An isoleucine in a loop of the target, a bacterial DUF1844 domain-containing protein, marked the site addressed by this nanobody. The site combined that loop with a helical surface of mixed hydrophobic and charged character.

Target sequence: MEKEEQGQALDVFEHAAQSLDVWAAIAWSKLGLSPDIMDGTIGMDLAQAKAAIDIAAAFAGVLETHLDADDRRRVQGLVRDLRINFVQKSTEGT

Starting nanobody: QVQLVETGGGLVQAGGSLRLSCATSGFIFNLQAMGWYRQAPGKERELVASIYVNGNTRYADSVKGRFTISRDNAKNTISLEMNSLKPDDTAVYYCNILPFFVIRRNNWGQGTQVTVSS

This is the structural model for those sequences.
């Protein structure tokens, strides 16, 4: 009964998970599939999308053994869906 | 841990005004787009207003011109000013991060009830 309920020191994996959500949001917006988190505009930039997806995938790789099974499955699905949409957008109009 | 606390709801007559507030913690607020959602009885939760990192906003057609979303990055809060309220605006109002995918799927607050009487 002497536990202090104060803030905790930074947990790398918790903050990496929050960053993954941000990089995924950026990736979706650069695919033209959601509003940009900075300004709400919708536009496509496939070079930026690829970079954001690669970053999100790298975070997912670091997190893989630090997430529970449900979150791991959702992260794996997210990265897969981003890659599928990148391929689709890359082949549209060709 | 993400926390979202909505306040400012209440009972108001049609045509009246309310201002909702959302206090946030547990994430990097100034890197996130944020939104206000509402859920009327028997309906799914719907997004009514969005605010982006640079301050730009978007609104659902049903509230455009009547609602104003704002953010205060120094206080990590967002607000919703609601004017010309209608009975159809009656709902529980929630704030949340936009978009949310994996880690934040269950971080909804309790919401704040808005009831607009005719």
């Amino acid at each position: 009964m002497e536990k202090e309920e104060q803030g905790q020191a930074l947990d790398v994996f918790e903050h990496a998970a929050q960053s993954l959500d941000v990089w995924a949001a950026i990736a979706w917006s650069k695919l033209g599939l959601s509003p940009d988190i900075m300004d709400g505009t919708i536009g496509m930039d496939l070079a930026q999308a690829k970079a954001a997806i690669d970053i999100a995938a790298a975070f997912a790789g670091v997190l893989e053994t630090h997430l529970d099974a449900d979150d791991r499955r959702r992260v794996q699905g997210l990265v897969r869906d981003l890659r599928i949409n990148f391929v689709q957008k890359s082949t549209e109009g060709t | 841990q993400v926390q979202l606390v909505e306040t400012g709801g209440g009972l108001v007559q049609a045509g009246g005004s309310l201002r909702l507030s959302c206090a946030t913690s547990g994430f990097i607020f100034n890197l996130q787009a944020m939104g206000w959602y509402r859920q009327a009885p028997g309906k799914e939760r719907e997004l009514v207003a969005s605010i982006y990192v640079n301050g730009n906003t978007r609104y659902a057609d049903s509230v455009k011109g009547r609602f104003t979303i704002s953010r205060d990055n120094a206080k990590n809060t967002i607000s919703l000013e609601m004017n010309s309220l209608k009975p159809d605006d009656t709902a529980v109002y929630y704030c949340n991060i936009l978009p949310f995918f994996v880690i934040r799927r269950n971080n909804w607050g309790q919401g704040t009830q808005v009831t607009v009487s005719s």

All structures and binding effects were computed by a predictive model, so they are plausible estimates rather than measurements. Numbering is sequential along each chain and follows no antibody scheme.

In the starting design, the nanobody's CDR2 lay along the target loop from Pro35 to Gly40, including that isoleucine, Ile37. CDR1 touched target Gln18 and Ile37, while CDR3 met the helices, where its Arg105 formed a salt bridge with target Asp71.

Val53Ile+Arg58Lys+Ile103Leu was predicted to bind more tightly than the starting design and became the current lead. In CDR2, Arg58 had only grazed the target loop, whereas Lys58 packed against target Gly40 and hydrogen-bonded to its backbone. Binder Ile53 and Leu103 preserved their predecessors' contacts. The new hydrogen bond may have helped, but no substitution was tested alone.

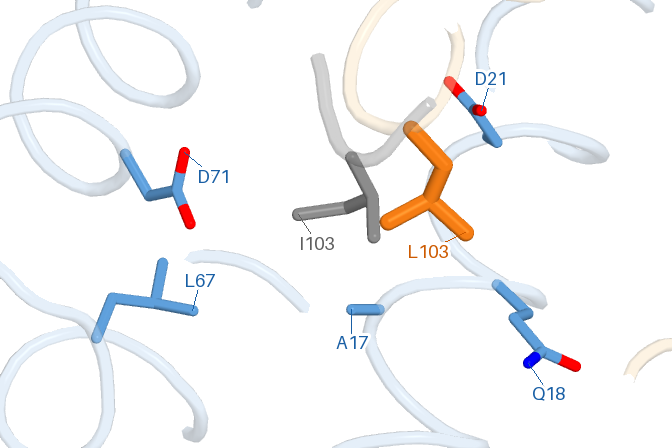
Ile103Leu, with the old side chain in gray, the new one in orange, and target residues including Ala17, Asp21 and Asp71 in blue. These views use one predicted model apiece and draw its polar contacts as dashes; some don't hold up in repeat predictions, and the text doesn't count them.

Arg104Tyr, in CDR3, was predicted to be neutral and was not kept. The arginine had made little contact with target Asp21, while the tyrosine lay against target Gln18 and Asp21 and added a backbone hydrogen bond to the latter. These extra contacts brought no evident advantage.

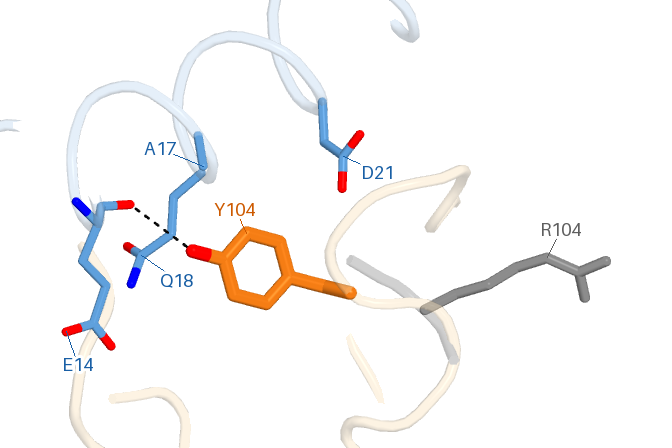
Arg104Tyr beside target Glu14, Ala17, Gln18 and Asp21.

Tyr52Phe left predicted binding about the same, and the current lead stood. Both rings rested on target Pro35, Ile37, Asp39 and Gly40, although binder Lys58 lost its packing against that glycine. The hydroxyl at this CDR2 position therefore appeared dispensable.

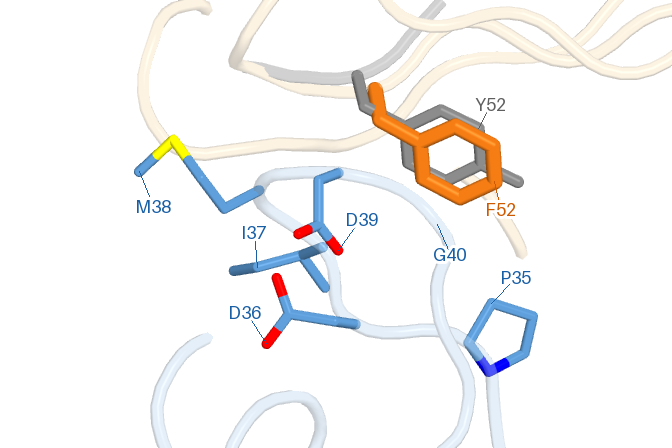
Tyr52Phe against the target loop from Pro35 to Gly40.

Tyr52His was much less likely to bind, by the model, and was discarded. The variant could not be placed reliably on the target. Histidine's smaller, more polar ring probably could not reproduce the broad packing that tyrosine and phenylalanine offered the loop.

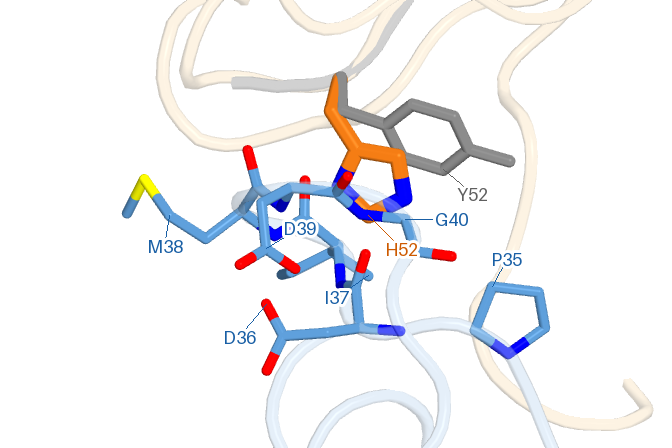
Tyr52His laid onto the earlier design's pose, with target Pro35 through Gly40.

Tyr52Phe+Asn54Tyr+Arg105Glu was computed to be highly unfavorable and yielded no dependable pose. In the current lead, Asn54 shared a backbone hydrogen bond with target Met38, and Arg105 paired with target Asp71, which a glutamate might repel. Because Tyr52Phe alone had been neutral, the other substitutions or the combination were the likelier cause.

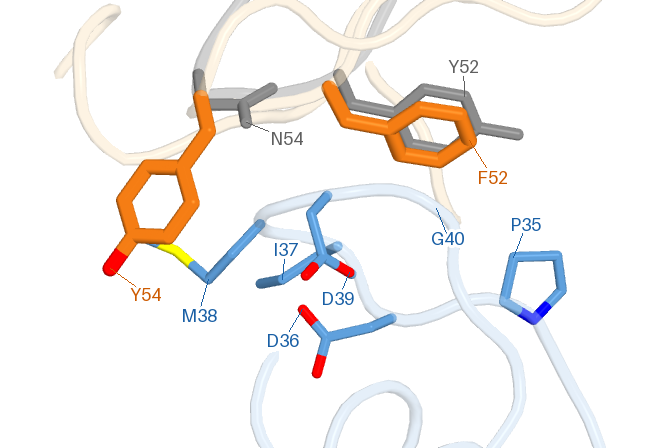
Tyr52Phe and Asn54Tyr along target Pro35 through Gly40.

Ile28Val+Asn54Gly+Val102Phe+Arg105Lys was predicted to bind more weakly, and its placement was uncertain. Glycine removed a side chain that had lain against target Met38 and Asp39, while phenylalanine added bulk where binder Val102 had met target Val75 and Leu78. Either could have mattered, but neither was separated from the conservative changes at positions 28 and 105.

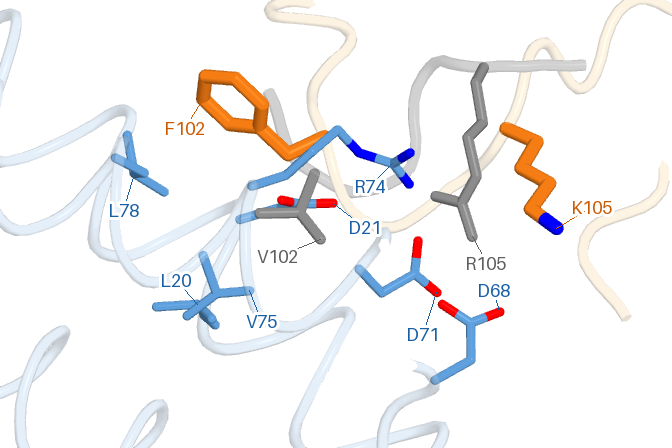
Val102Phe and Arg105Lys near target Asp71, Arg74, Val75 and Leu78.

For Ile53Tyr+Pro99Tyr+Phe100Ser+Val102Tyr, the predicted effect was deleterious. Binder Tyr53 kept the backbone hydrogen bonds but stopped packing against target Ile37, which Tyr99 now reached. Binder Tyr102 exchanged target Val75 for Asp21 and Ala24, Ser100 made no lasting contact, and the Arg105 salt bridge disappeared. No single substitution could be blamed.

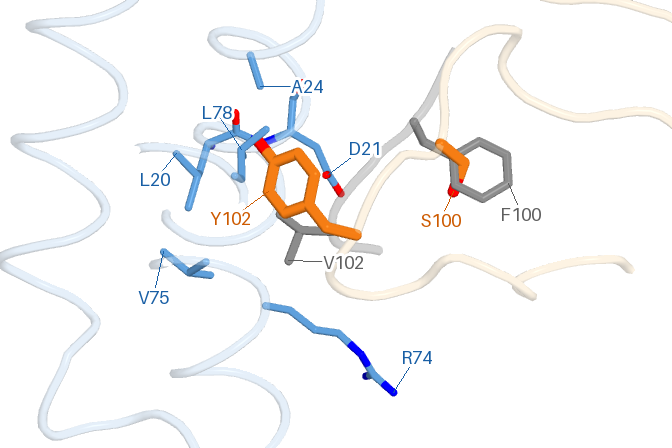
Val102Tyr and Phe100Ser near target Asp21, Ala24, Val75 and Leu78.

Ile28Trp+Tyr52Phe+Val102Leu was about as likely to bind as the current lead, by the model, and was not adopted. In CDR1, Trp28 settled against target His15, which the isoleucine had only brushed. Binder Leu102 traded target Val75 for Arg74 while keeping Leu78, and the Arg105 salt bridge was lost. Gains and losses may have cancelled.

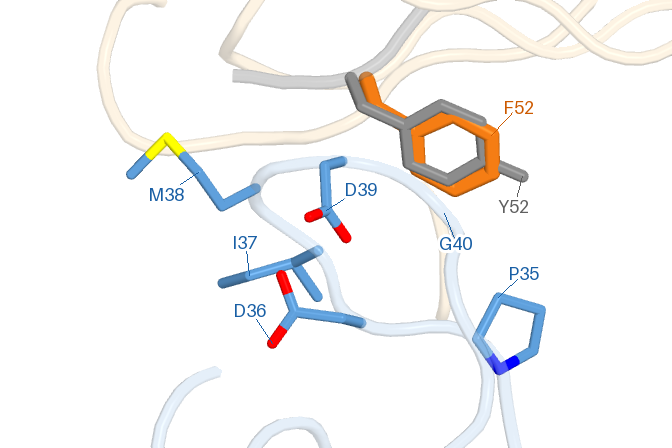
Tyr52Phe with target loop residues Pro35 through Gly40.

Phe27His+Gln32Tyr+Ile53Tyr was predicted to bind far more weakly, with no reliable arrangement of the complex. The original CDR1 residues had scarcely reached target Gln18 and Val22, whereas binder Ile53 sat directly on target Ile37 and Met38. A bulky ring there may have disturbed the backbone pairing, though the CDR1 changes could also have contributed.

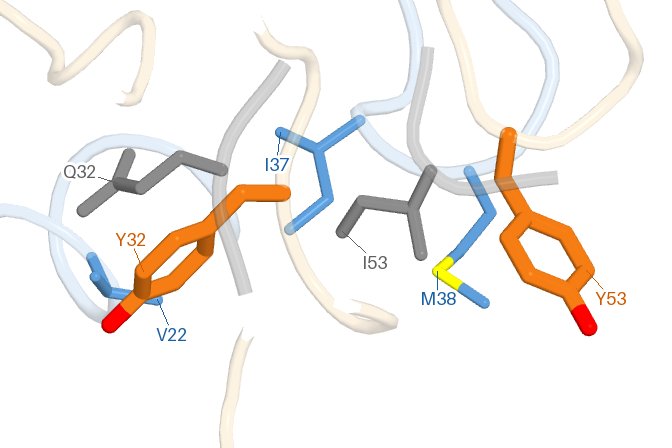
Ile53Tyr and Gln32Tyr with target Val22, Ile37 and Met38.

Phe101Tyr made no appreciable difference to computed binding and was set aside. The CDR3 phenylalanine had packed against target Ala25 and Trp28, but the tyrosine merely skimmed target Asp21. Binder Val102 also lost target Val75, and the Arg105 salt bridge broke, suggesting that these contacts were not essential.

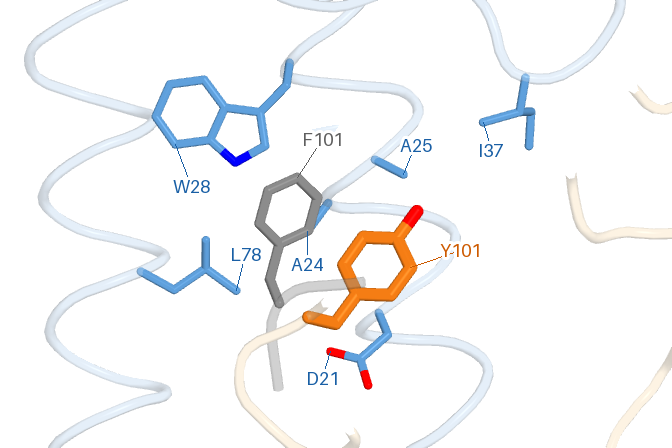
Phe101Tyr near target Asp21, Ala24, Ala25 and Trp28.

Ile53Leu+Asn54Arg+Asn56Val was computed to be unfavorable. Backbone pairing with target Ile37 and Met38 survived, but binder Arg54 no longer packed against target Asp39, and Val56 lacked the asparagine's hydrogen bond to that residue's backbone. Binder Ala33, Val102 and Arg105 also lost contacts, so the altered CDR2 may have shifted the wider interface.

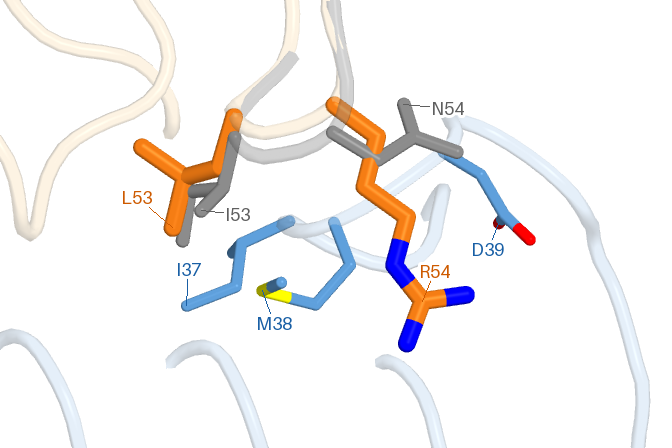
Ile53Leu and Asn54Arg beside target Ile37, Met38 and Asp39.

Pro99Phe was predicted to be beneficial and was carried forward. The CDR3 proline had packed only against target Ala25, while phenylalanine also reached target Pro35 and Ile37. The larger hydrophobic ring probably filled space between helix and loop, and the gain came despite loss of the Arg105 salt bridge.

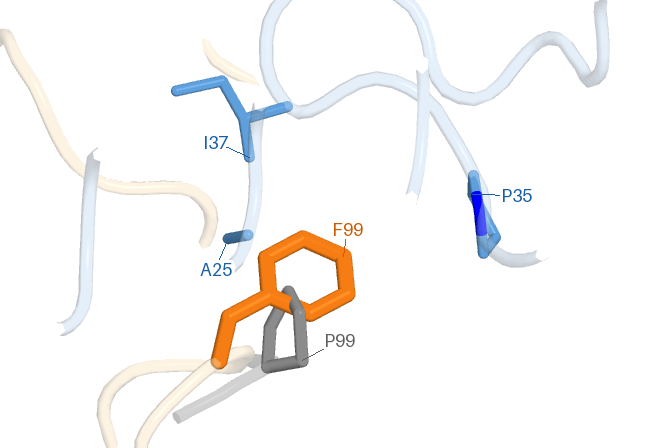
Pro99Phe among target Ala25, Pro35 and Ile37.

Leu31Gln+Gln32Asn+Ala33Pro+Arg105Pro was more likely to bind, by the model, and became the current lead. Binder positions 31 and 32 remained peripheral, and Pro33 met target Ile37 as alanine had. Binder Pro105 made no steady contact but removed a positive charge near target Arg74. Reduced repulsion or stiffer loops might explain the result. Packing did not, since binder Phe99 lost target Pro35 and binder Phe101 lost target Ala24 and Ala25.

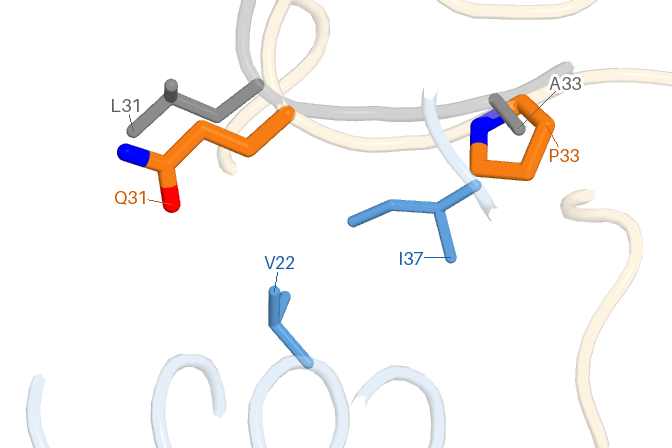
Leu31Gln and Ala33Pro with target Val22 and Ile37.

Tyr52Asp was predicted to be strongly deleterious, and no trustworthy pose emerged. It removed the ring covering the target loop and introduced a carboxylate near target Asp36 and Asp39, probably adding repulsion to the loss of packing.

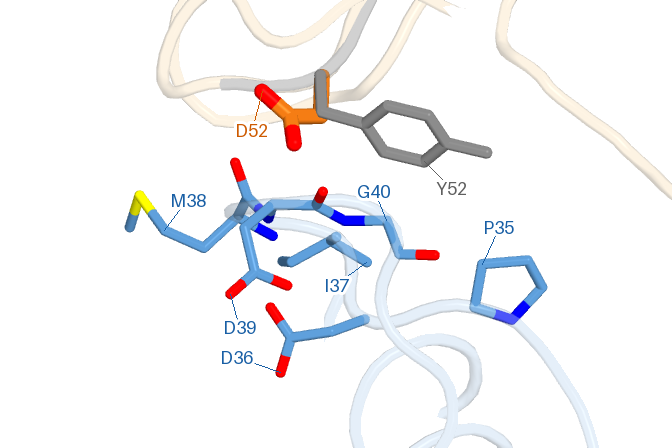
Tyr52Asp laid onto the earlier design's pose, with target Pro35 through Gly40.

With Tyr52Ile, the nanobody was predicted to bind much more weakly and could not be positioned with confidence. Hydrophobicity alone thus seemed insufficient, perhaps because a branched side chain cannot lie across target Pro35, Ile37 and Gly40 as a flat ring does. The tyrosine was retained.

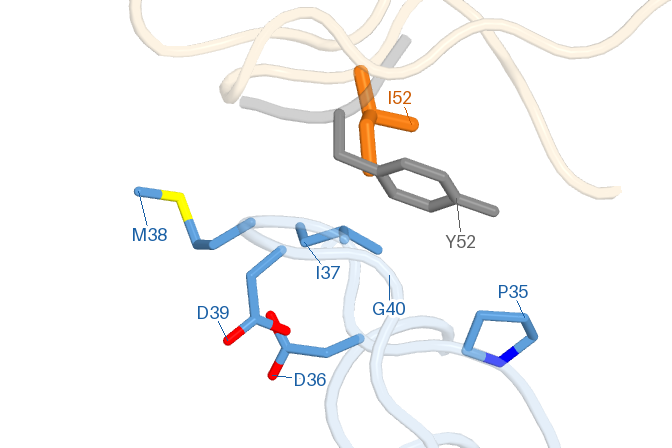
Tyr52Ile beside target Pro35 through Gly40.

Phe101Ser was computed to be favorable and entered the current lead. The phenylalanine had by then been resting against target Asp21, and serine replaced that contact with a hydrogen bond. Binder Phe99 also gained packing against target Ser34 and Pro35. A small hydroxyl side chain probably suited the carboxylate and left Phe99 room to settle, whereas the bulkier tyrosine had been neutral in an earlier lead.

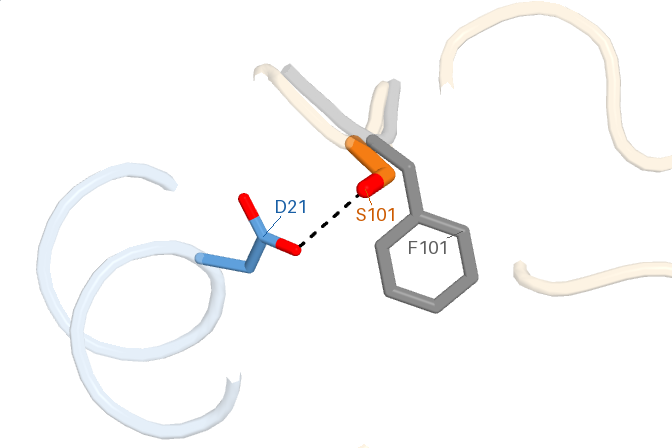
Phe101Ser beside target Asp21.

Ile53Phe+Asn54Thr+Leu103Val was far less likely to bind, by the model, and gave no reliable pose. It altered the CDR2 residues paired with the target loop's backbone and shortened binder Leu103, which had contacted target Ala17, Asp71 and Val75. Disruption at either patch could have been responsible.

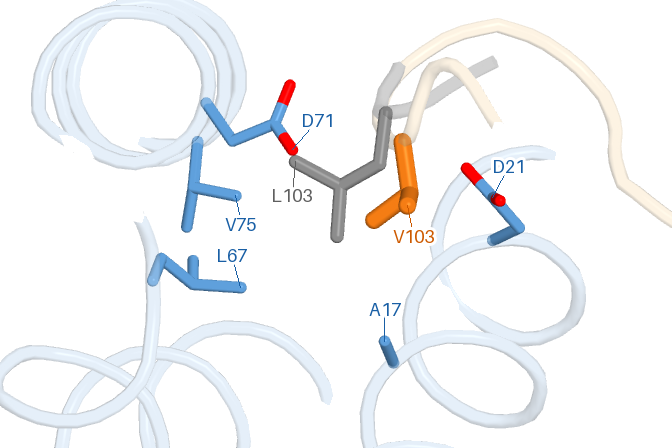
Leu103Val near target Ala17, Leu67, Asp71 and Val75.

The best design overall was the lead obtained with Phe101Ser, which also carried Val53Ile+Arg58Lys+Ile103Leu, Pro99Phe and Leu31Gln+Gln32Asn+Ala33Pro+Arg105Pro. It was predicted to bind much more tightly than the starting nanobody, and its interface was modelled with confidence.

Final nanobody: QVQLVETGGGLVQAGGSLRLSCATSGFIFNQNPMGWYRQAPGKERELVASIYINGNTKYADSVKGRFTISRDNAKNTISLEMNSLKPDDTAVYYCNILFFSVLRPNNWGQGTQVTVSS

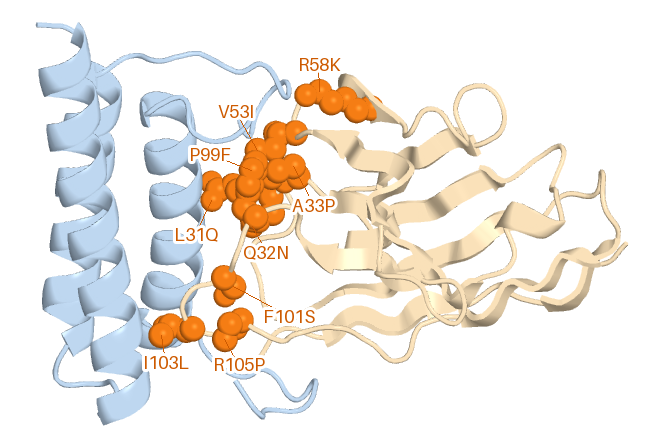
The final complex, with the target in pale blue, the binder in pale orange, and side chains that differ from the start as orange spheres.

At the target loop, the predictions favored a six-membered aromatic ring at binder position 52, where tyrosine and phenylalanine were comparable. Beside it, binder Ile53 and Asn54 paired with the backbone of target Ile37 and Met38, while the polar side chains of binder Asn56 and Lys58 engaged target Asp39 and Gly40. In CDR3, single substitutions supported phenylalanine at 99, spanning helix and loop, and serine at 101, facing target Asp21. The aliphatic binder residues Val102 and Leu103 covered the helical patch around target Val75, and binder Arg104 formed a salt bridge with target Glu14. CDR1 added contacts with target His15, Gln18, Val22 and Ile37, while a salt bridge from binder position 105 appeared unnecessary.

The predictions argued most clearly against histidine, aspartate or isoleucine at binder position 52. Every variant with an aromatic residue at 53 or a replacement for Asn54 was also computed to be unfavorable, although these changes were never tested alone.